# Fitting a nanobody to a helical repeat protein

A histidine sits on a helix of this tetratricopeptide repeat protein from Vibrio parahaemolyticus, in a site that mixes hydrophobic side chains with glutamines and acids. The binder is a nanobody, and its starting design is the first running best. All structures and binding effects here come from computation, and none has been measured.

The target sequence: RSSDLVLPTIALFINGQAVDGLGGPQPIDAIATMLQKHLPSPDEQLLKQVSELLQQGEHAQALSIIHTLPPELQERGDVKLAMADCLLETKQFDIAQELLNAIPLEYQDNYYKSLIAKLELHL

The starting nanobody, numbered sequentially along the chain: QVQLVESGGGLVQAGGSLRLSCAASGFTIKPSILYWYRQAPGKEREWVAAIYSSGGSTEYADSVKGRFTISRDNAKNTVYLQMNSLKPEDTAVYYCYVYGARSYWGQGTQVTVSA

Predicted structure:
């Protein structure tokens, strides 16, 4: 073993940069574990889709994805803002107001302020 | 004390029907989005249905569309799930979930659909 050259070496590249690697022969599950560290989680992928859909004005589709998120993630302030955005666009003003009133201070950014203004136009 | 109590679960033959109820106490459901989720053995909890706070608009997971109906009675502080044309794949623990400024889970009720 120690007299054997370390062959093969496995390197993972992202955008032309080596970000991880394994030396010597490796079982398939070790290779899979290495790859998993560098892939976005299913939840992160869904949140990216929500952001993209909202940027495109596709609020109904974004809302459908938010429903599929784990409830614990739905409680996060940025996800509540995204939910409120969708709810305002679909005229669910009672719940949108309740969510916006509960947004923590650290999430009360320009996006939040735009949603508050939009809500106030309909009250 | 805040409480959500599901009821109406049980054993039913495929093709049968059940109606689940979730009664809330200690808070009002009126401003909230009401959900049903389910969790089958060995699987992640999955969304089943939602009903919004105004207008009575509803949404359903594709797997239950046309078979399940979510409804709410704000005066009784209760959400319902009418389940028709049940399939063995619908076997799960069903949870109500009240989403708003604060959110609450029920303890769940077992639904078992035999072939």
């Amino acid at each position: 073993r120690s007299s054997d050259l370390v062959l093969p070496t496995i390197a993972l590249f992202i955008n032309g940069q080596a970000v991880d690697g394994l030396g010597g022969p490796q079982p398939i599950d070790a290779i899979a574990t290495m790859l998993q560290k560098h892939l976005p989680s299913p939840d992160e992928q869904l949140l990216k889709q929500v952001s993209e859909l909202l940027q495109q004005g596709e609020h109904a589709q974004a809302l459908s994805i938010i429903h599929t998120l784990p409830p614990e993630l739905q409680e996060r302030g940025d996800v509540k803002l995204a939910m409120a955005d969708c709810l305002l666009e679909t005229k669910q003003f009672d719940i949108a107001q309740e969510l916006l009133n509960a947004i923590p201070l650290e999430y009360q950014d320009n996006y939040y302020k735009s949603l508050i203004a939009k809500l106030e136009l309909h009250l | 004390q805040v409480q959500l109590v599901e009821s109406g679960g049980g054993l039913v033959q495929a093709g049968g029907s059940l109606r689940l109820s979730c009664a809330a106490s200690g808070f009002t459901i009126k401003p909230s989005i009401l959900y049903w989720y389910r969790q089958a053995p060995g699987k992640e909890r999955e969304w089943v249905a939602a009903i919004y706070s105004s207008g009575g608009s509803t949404e359903y997971a594709d797997s239950v569309k046309g078979r399940f109906t979510i409804s709410r009675d704000n005066a009784k502080n209760t959400v319902y799930l009418q389940m028709n044309s049940l399939k063995p794949e619908d076997t799960a623990v069903y949870y109500c979930y009240v989403y708003g400024a604060r959110s609450y889970w029920g303890q769940g009720t077992q639904v078992t659909v035999s072939a």

1. What does Tyr52→Gln + Ala101→Lys do? Tyr52, in CDR2, lies against the target's Leu63, His67, Leu87 and Gln92 and hydrogen-bonds to His67. Ala101, in CDR3, touches the target's Glu98, and its backbone bonds to Lys80. Computed binding goes down. Gln52 reaches only Gln92, and Lys101 merely grazes the target, so either change could be responsible.

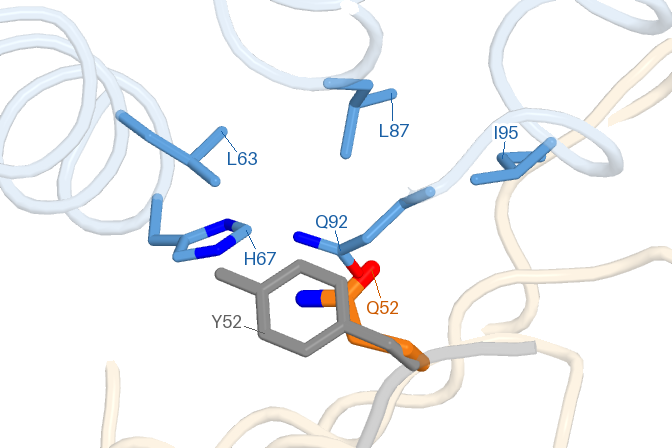
Tyr52→Gln near the target's Leu63, His67, Leu87 and Gln92, with the old side chain gray, the new one orange and target residues blue. Here and below, any dashes link polar atoms that lie close in one sampled model; the discussion ignores those that don't recur across predictions.

2. What about Ala101→Pro, at the position facing the target's Lys80 and Glu98? Predicted binding is essentially unchanged, and the start remains the running best. Proline keeps the backbone bond and adds contact with the target's Ala102, but hydrogen bonds from the nanobody's Tyr97 and Tyr99 disappear, perhaps cancelling the benefit.

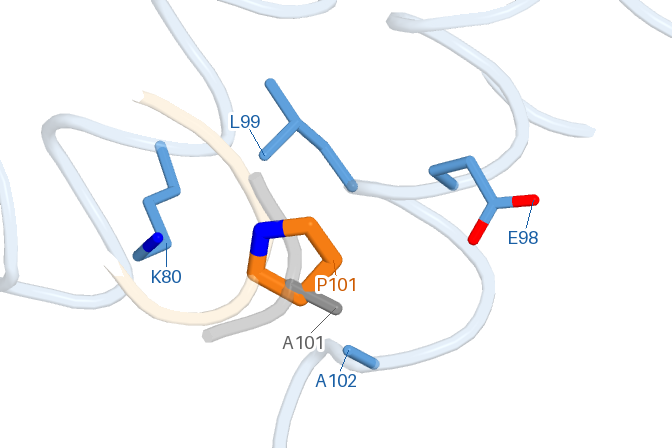
Ala101→Pro beside the target's Lys80, Glu98, Leu99 and Ala102.

3. How does Tyr52→Thr fare, replacing the ring that spans the target's Leu63, His67, Leu87 and Gln92? It comes out far behind in the prediction. The nanobody adopts a different pose, with Thr52 against the target's Asp94. Threonine is probably too short to cover the leucines and reach the histidine.

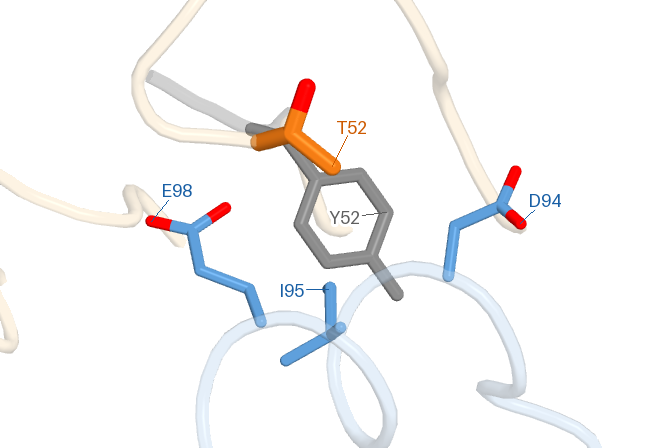
Tyr52→Thr near the target's Asp94, Ile95 and Glu98, with the old binder laid onto the new pose.

4. What happens with Ser53→Lys + Ala101→Pro? Ser53, in CDR2, rests on the target's Ile95, while Ala101 meets Lys80 and Glu98. Computed binding drops sharply, and no reliable pose emerges. Since the proline alone was neutral, suspicion falls on placing a long, charged lysine beside an isoleucine.

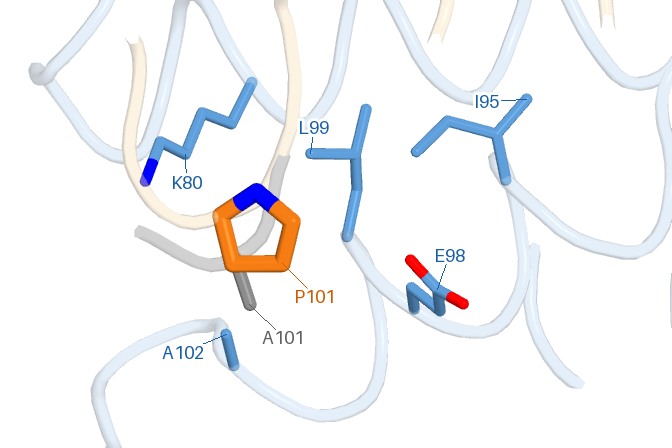
Ala101→Pro with the target's Lys80, Ile95, Glu98, Leu99 and Ala102.

5. And Ser53→Arg, at that same contact with the target's Ile95? The variant is predicted to bind more weakly. Arg53 forms a salt bridge with the target's Asp94, but it leaves Ile95, and neighboring Ser54 loses its hydrogen bonds to the target's Gln92. The charge pair apparently does not repay that disturbance.

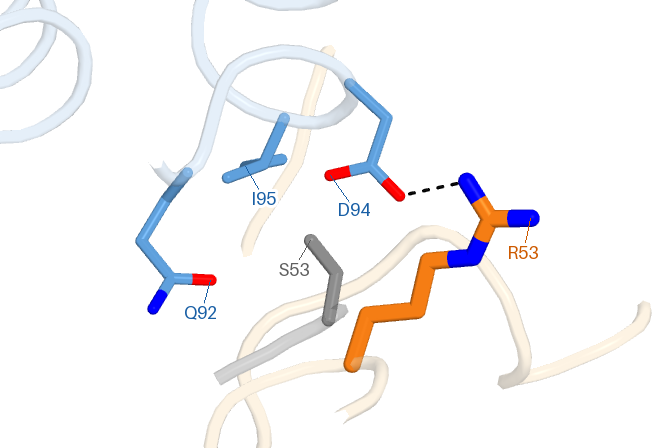
Ser53→Arg near the target's Gln92, Asp94 and Ile95.

6. What comes of Ser32→Asp + Tyr35→Phe in CDR1? Ser32 only brushes the target's Ile95, while Tyr35 leans on His67 and hydrogen-bonds to it. Predicted binding is greatly reduced, with no dependable pose. An aspartate might be repelled by the target's nearby Glu98, but its effect cannot be separated from the phenylalanine's.

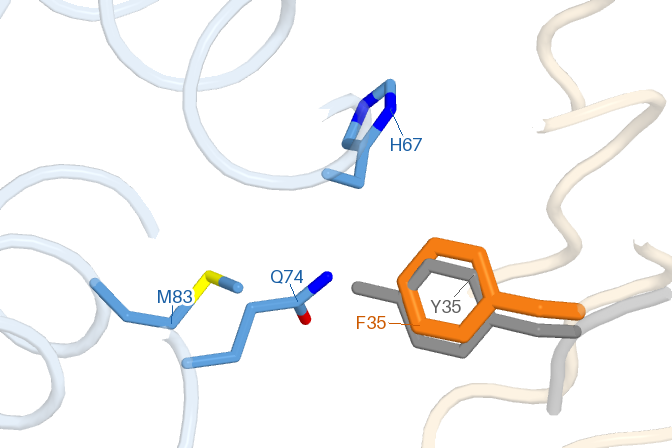
Tyr35→Phe beside the target's His67, Gln74 and Met83.

7. How about Ser32→Gln + Tyr35→Leu + Ala101→Pro? The old residues skim the target's Ile95, bond to His67, and meet Lys80 and Glu98, respectively. Computed binding goes up, making this the running best. Gln32 hydrogen-bonds to the target's Glu98, Leu35 touches His67 without a hydrogen bond, and Pro101 nestles against Glu98, Leu99 and Ala102. A neutral donor plausibly suits the acid, though no single change can claim the gain.

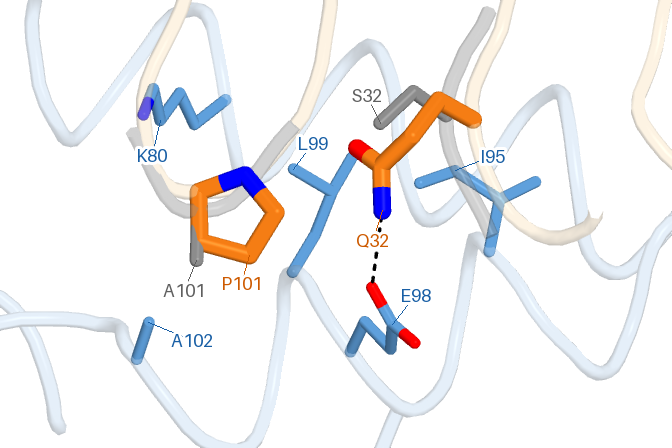
Ala101→Pro and Ser32→Gln near the target's Lys80, Ile95, Glu98, Leu99 and Ala102.

8. Where does Tyr52→His + Tyr99→Leu + Pro101→Ser lead? Tyr52 covers the target's Leu63, His67, Leu87 and Gln92; Tyr99, in CDR3, lies on Gln74, Met83 and Leu99; and Pro101 sits by Lys80, Glu98, Leu99 and Ala102. The variant falls far behind in the prediction and cannot be placed with confidence. All three side chains shrink, probably removing too much hydrophobic packing.

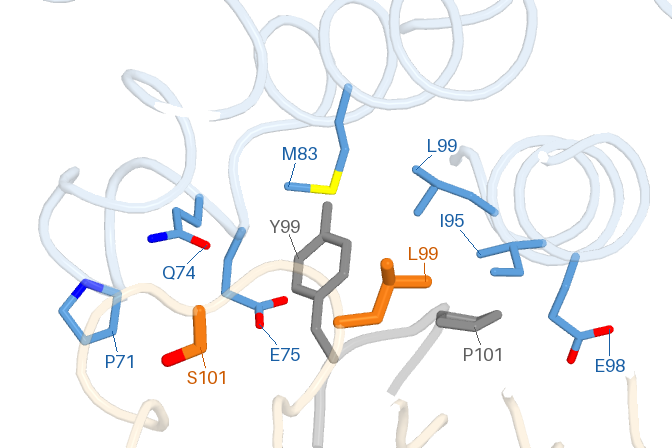
Tyr99→Leu and Pro101→Ser near the target's Gln74, Met83, Glu98 and Leu99.

9. What is the effect of Pro31→Trp + Glu59→Gln? Pro31, in CDR1, touches the target's Glu98, and Glu59, in CDR2, hydrogen-bonds to Ser64 and His67. Computed binding goes down steeply, leaving the pose uncertain. Tryptophan is much the larger alteration and may not fit, but this pair alone cannot establish that.

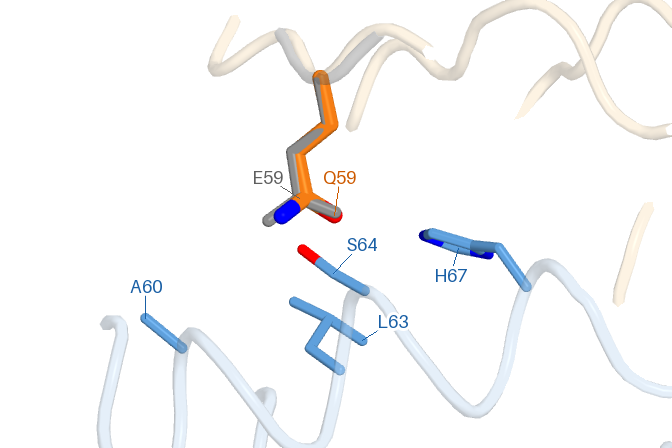
Glu59→Gln near the target's Ala60, Leu63, Ser64 and His67, with the variant laid onto the earlier pose.

10. What follows from Ala50→Asn + Gly100→Val + Pro101→Thr? Ala50, in CDR2, touches the target's His67, and the backbones of Gly100 and Pro101 both bond to Lys80. The variant is predicted to bind far more weakly, without a credible pose. Branched side chains could distort the CDR3 turn, or asparagine could crowd the histidine.

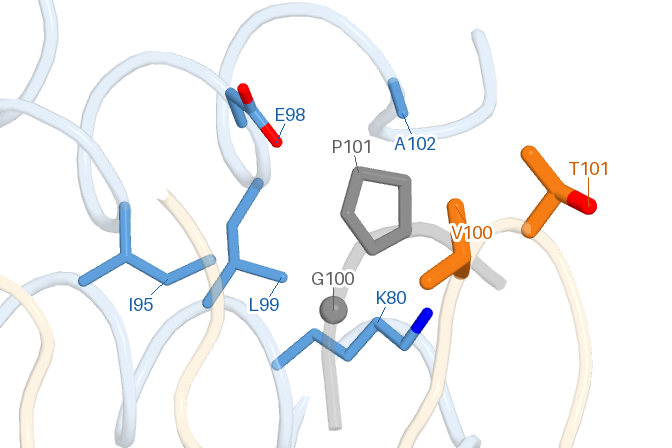
Pro101→Thr and Gly100→Val near the target's Lys80, Glu98 and Leu99, with the variant laid onto the earlier pose.

11. What about Gly100→Thr + Pro101→Phe, in the stretch of backbone that holds the target's Lys80? Predicted binding is heavily reduced, and the pose is unresolved. Glycine allows backbone angles that threonine resists, and phenylalanine needs much more room than proline, so either could upset the loop.

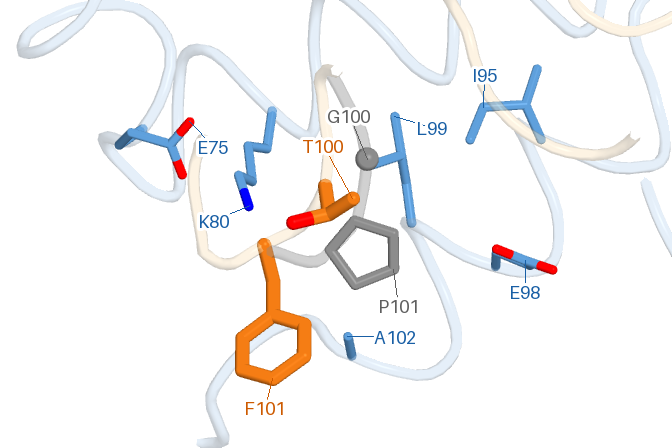
Pro101→Phe and Gly100→Thr near the target's Glu75, Lys80 and Glu98, with the variant laid onto the earlier pose.

12. How does Pro101→Leu do by itself, where proline meets the target's Lys80, Glu98, Leu99 and Ala102? It comes out far behind in the prediction, with no trustworthy pose. Alanine and proline both fit here, which suggests a space for a compact residue that leucine overfills.

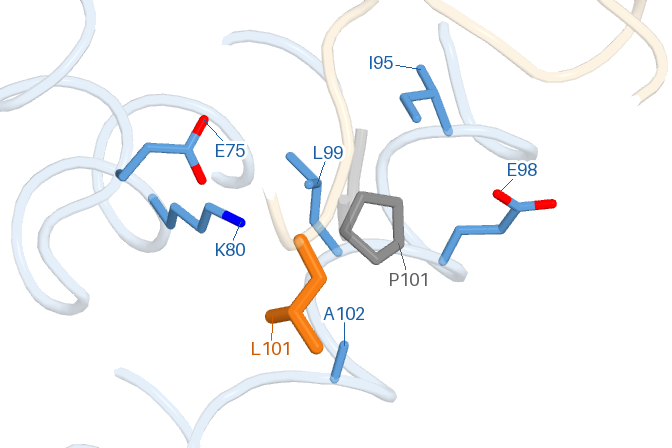
Pro101→Leu near the target's Lys80, Glu98, Leu99 and Ala102, with the variant laid onto the earlier pose.

13. What does Glu59→Gln do alone, replacing the acid bonded to the target's Ser64 and His67? Predicted binding is improved, and this becomes the running best. Gln59 hydrogen-bonds to the backbone of the target's Ala60, and both it and framework Trp47 settle against Ser64. Unlike a carboxylate, an amide can donate to a backbone carbonyl, which may explain the gain. This also implicates Trp31 in variant 9.

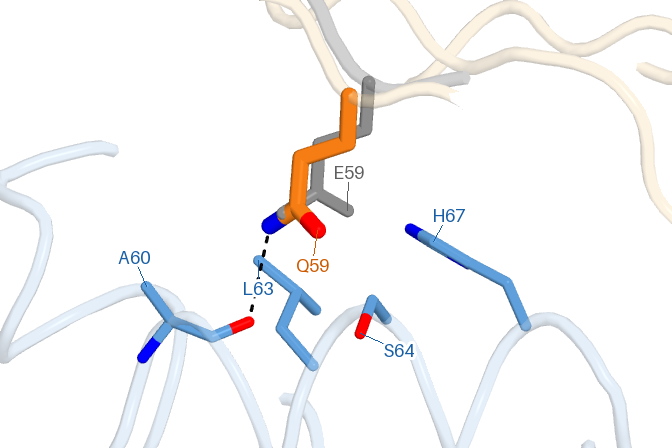
Glu59→Gln beside the target's Ala60, Leu63, Ser64 and His67.

14. How does Leu35→Tyr + Gly55→Asn + Gln59→Glu compare? Leu35 touches the target's His67, Gly55 in CDR2 has no steady partner, and Gln59 meets Ala60 and Ser64. Computed binding goes down. Tyr35 and Glu59 bond to the target's His67 and Asn55 to Gln92, but the nanobody's Gln32 loses its bond to Glu98, and Ser54 its backbone bond to Gln92. Undoing the favorable glutamine at 59 likely contributes.

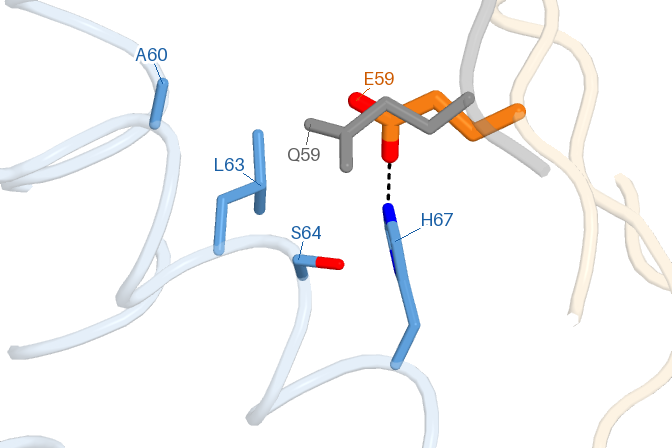
Gln59→Glu beside the target's Ala60, Leu63, Ser64 and His67.

15. What happens with Pro31→Leu + Ser103→Phe? Pro31 rests on the target's Glu98, and Ser103, in CDR3, hydrogen-bonds to Glu75. The variant is predicted to bind much more weakly, and no convincing pose appears. Both changes put larger hydrophobic groups beside acids, and phenylalanine cannot replace the serine's bond, so either may be at fault.

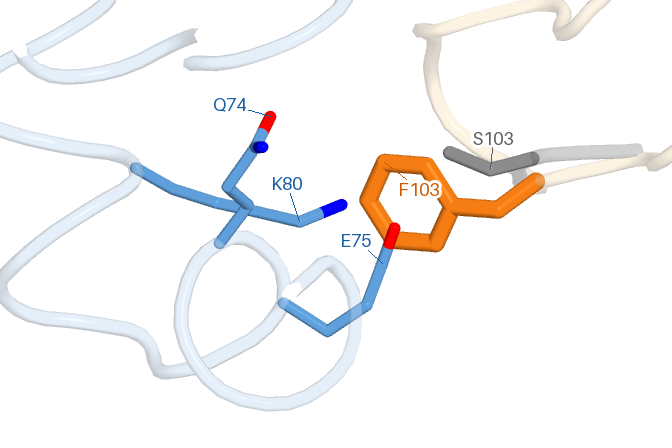
Ser103→Phe near the target's Gln74, Glu75 and Lys80, with the variant laid onto the earlier pose.

16. What comes of Pro31→Tyr + Tyr52→Trp + Ser54→Gln? Pro31 touches the target's Glu98, Tyr52 spans Leu63, His67, Leu87 and Gln92, and Ser54 bonds to Gln92 through its backbone. Computed binding falls a long way, and the pose is in doubt. Every side chain grows, so crowding is plausible, and tryptophan also lacks tyrosine's hydroxyl.

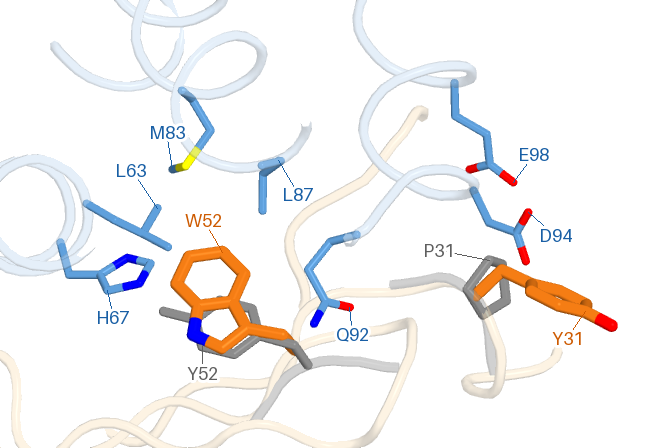
Tyr52→Trp and Pro31→Tyr near the target's Leu63, His67, Leu87 and Glu98, with the variant laid onto the earlier pose.

17. And Leu34→Pro + Tyr97→Lys? Leu34, in CDR1, has no lasting target contact, while Tyr97, in CDR3, hydrogen-bonds to the target's Glu75. The pair comes out ahead in the prediction and becomes the running best. Lys97 bonds to the target's Gln74 as Tyr99 loses its bond to that residue's backbone, and Gln32 gains contact with Ile95. Pro34 has no steady partner either. Lysine may suit the acidic surroundings and proline may reshape CDR1, but neither is tested alone.

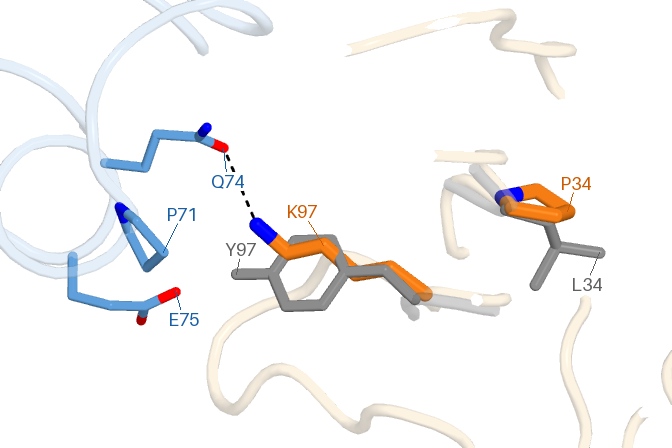
Tyr97→Lys and Leu34→Pro with the target's Pro71, Gln74 and Glu75.

The best design overall is variant 17, carrying Ser32→Gln + Leu34→Pro + Tyr35→Leu + Glu59→Gln + Tyr97→Lys + Ala101→Pro. It is predicted to bind far more tightly than the start, with a confidently modelled interface.

Its sequence: QVQLVESGGGLVQAGGSLRLSCAASGFTIKPQIPLWYRQAPGKEREWVAAIYSSGGSTQYADSVKGRFTISRDNAKNTVYLQMNSLKPEDTAVYYCKVYGPRSYWGQGTQVTVSA

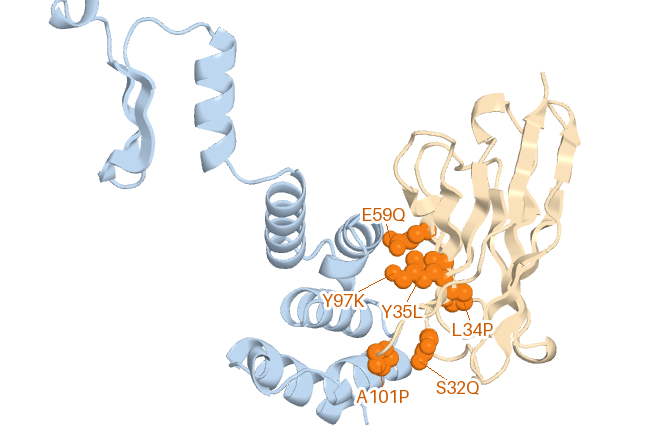
The final complex, with the target pale blue, the binder pale orange and side chains that differ from the start as orange spheres.

So what does this target want? The predictions favor tyrosine at binder position 52, covering the target's Leu63 and Leu87 while bonding to His67. Leu35 and Trp47 also flank that histidine, while Ile33 and Tyr99 cover the hydrophobic patch of Met83, Leu87, Ile95 and Leu99. Around this core, the predictions favor hydrogen-bond donors: most clearly Gln59 for the target's Ala60 backbone and, with less direct support, Gln32 for Glu98, Lys97 for Gln74 and Ser103 for Glu75.

They also favor a compact proline or alanine at binder position 101, with its backbone bonded to the target's Lys80. The changes to avoid are a small residue at 52, a long positive one at 53 and a bulky one at 101. Replacing the nanobody's Pro31 or Gly100 looks risky too, although those changes were only tried alongside others.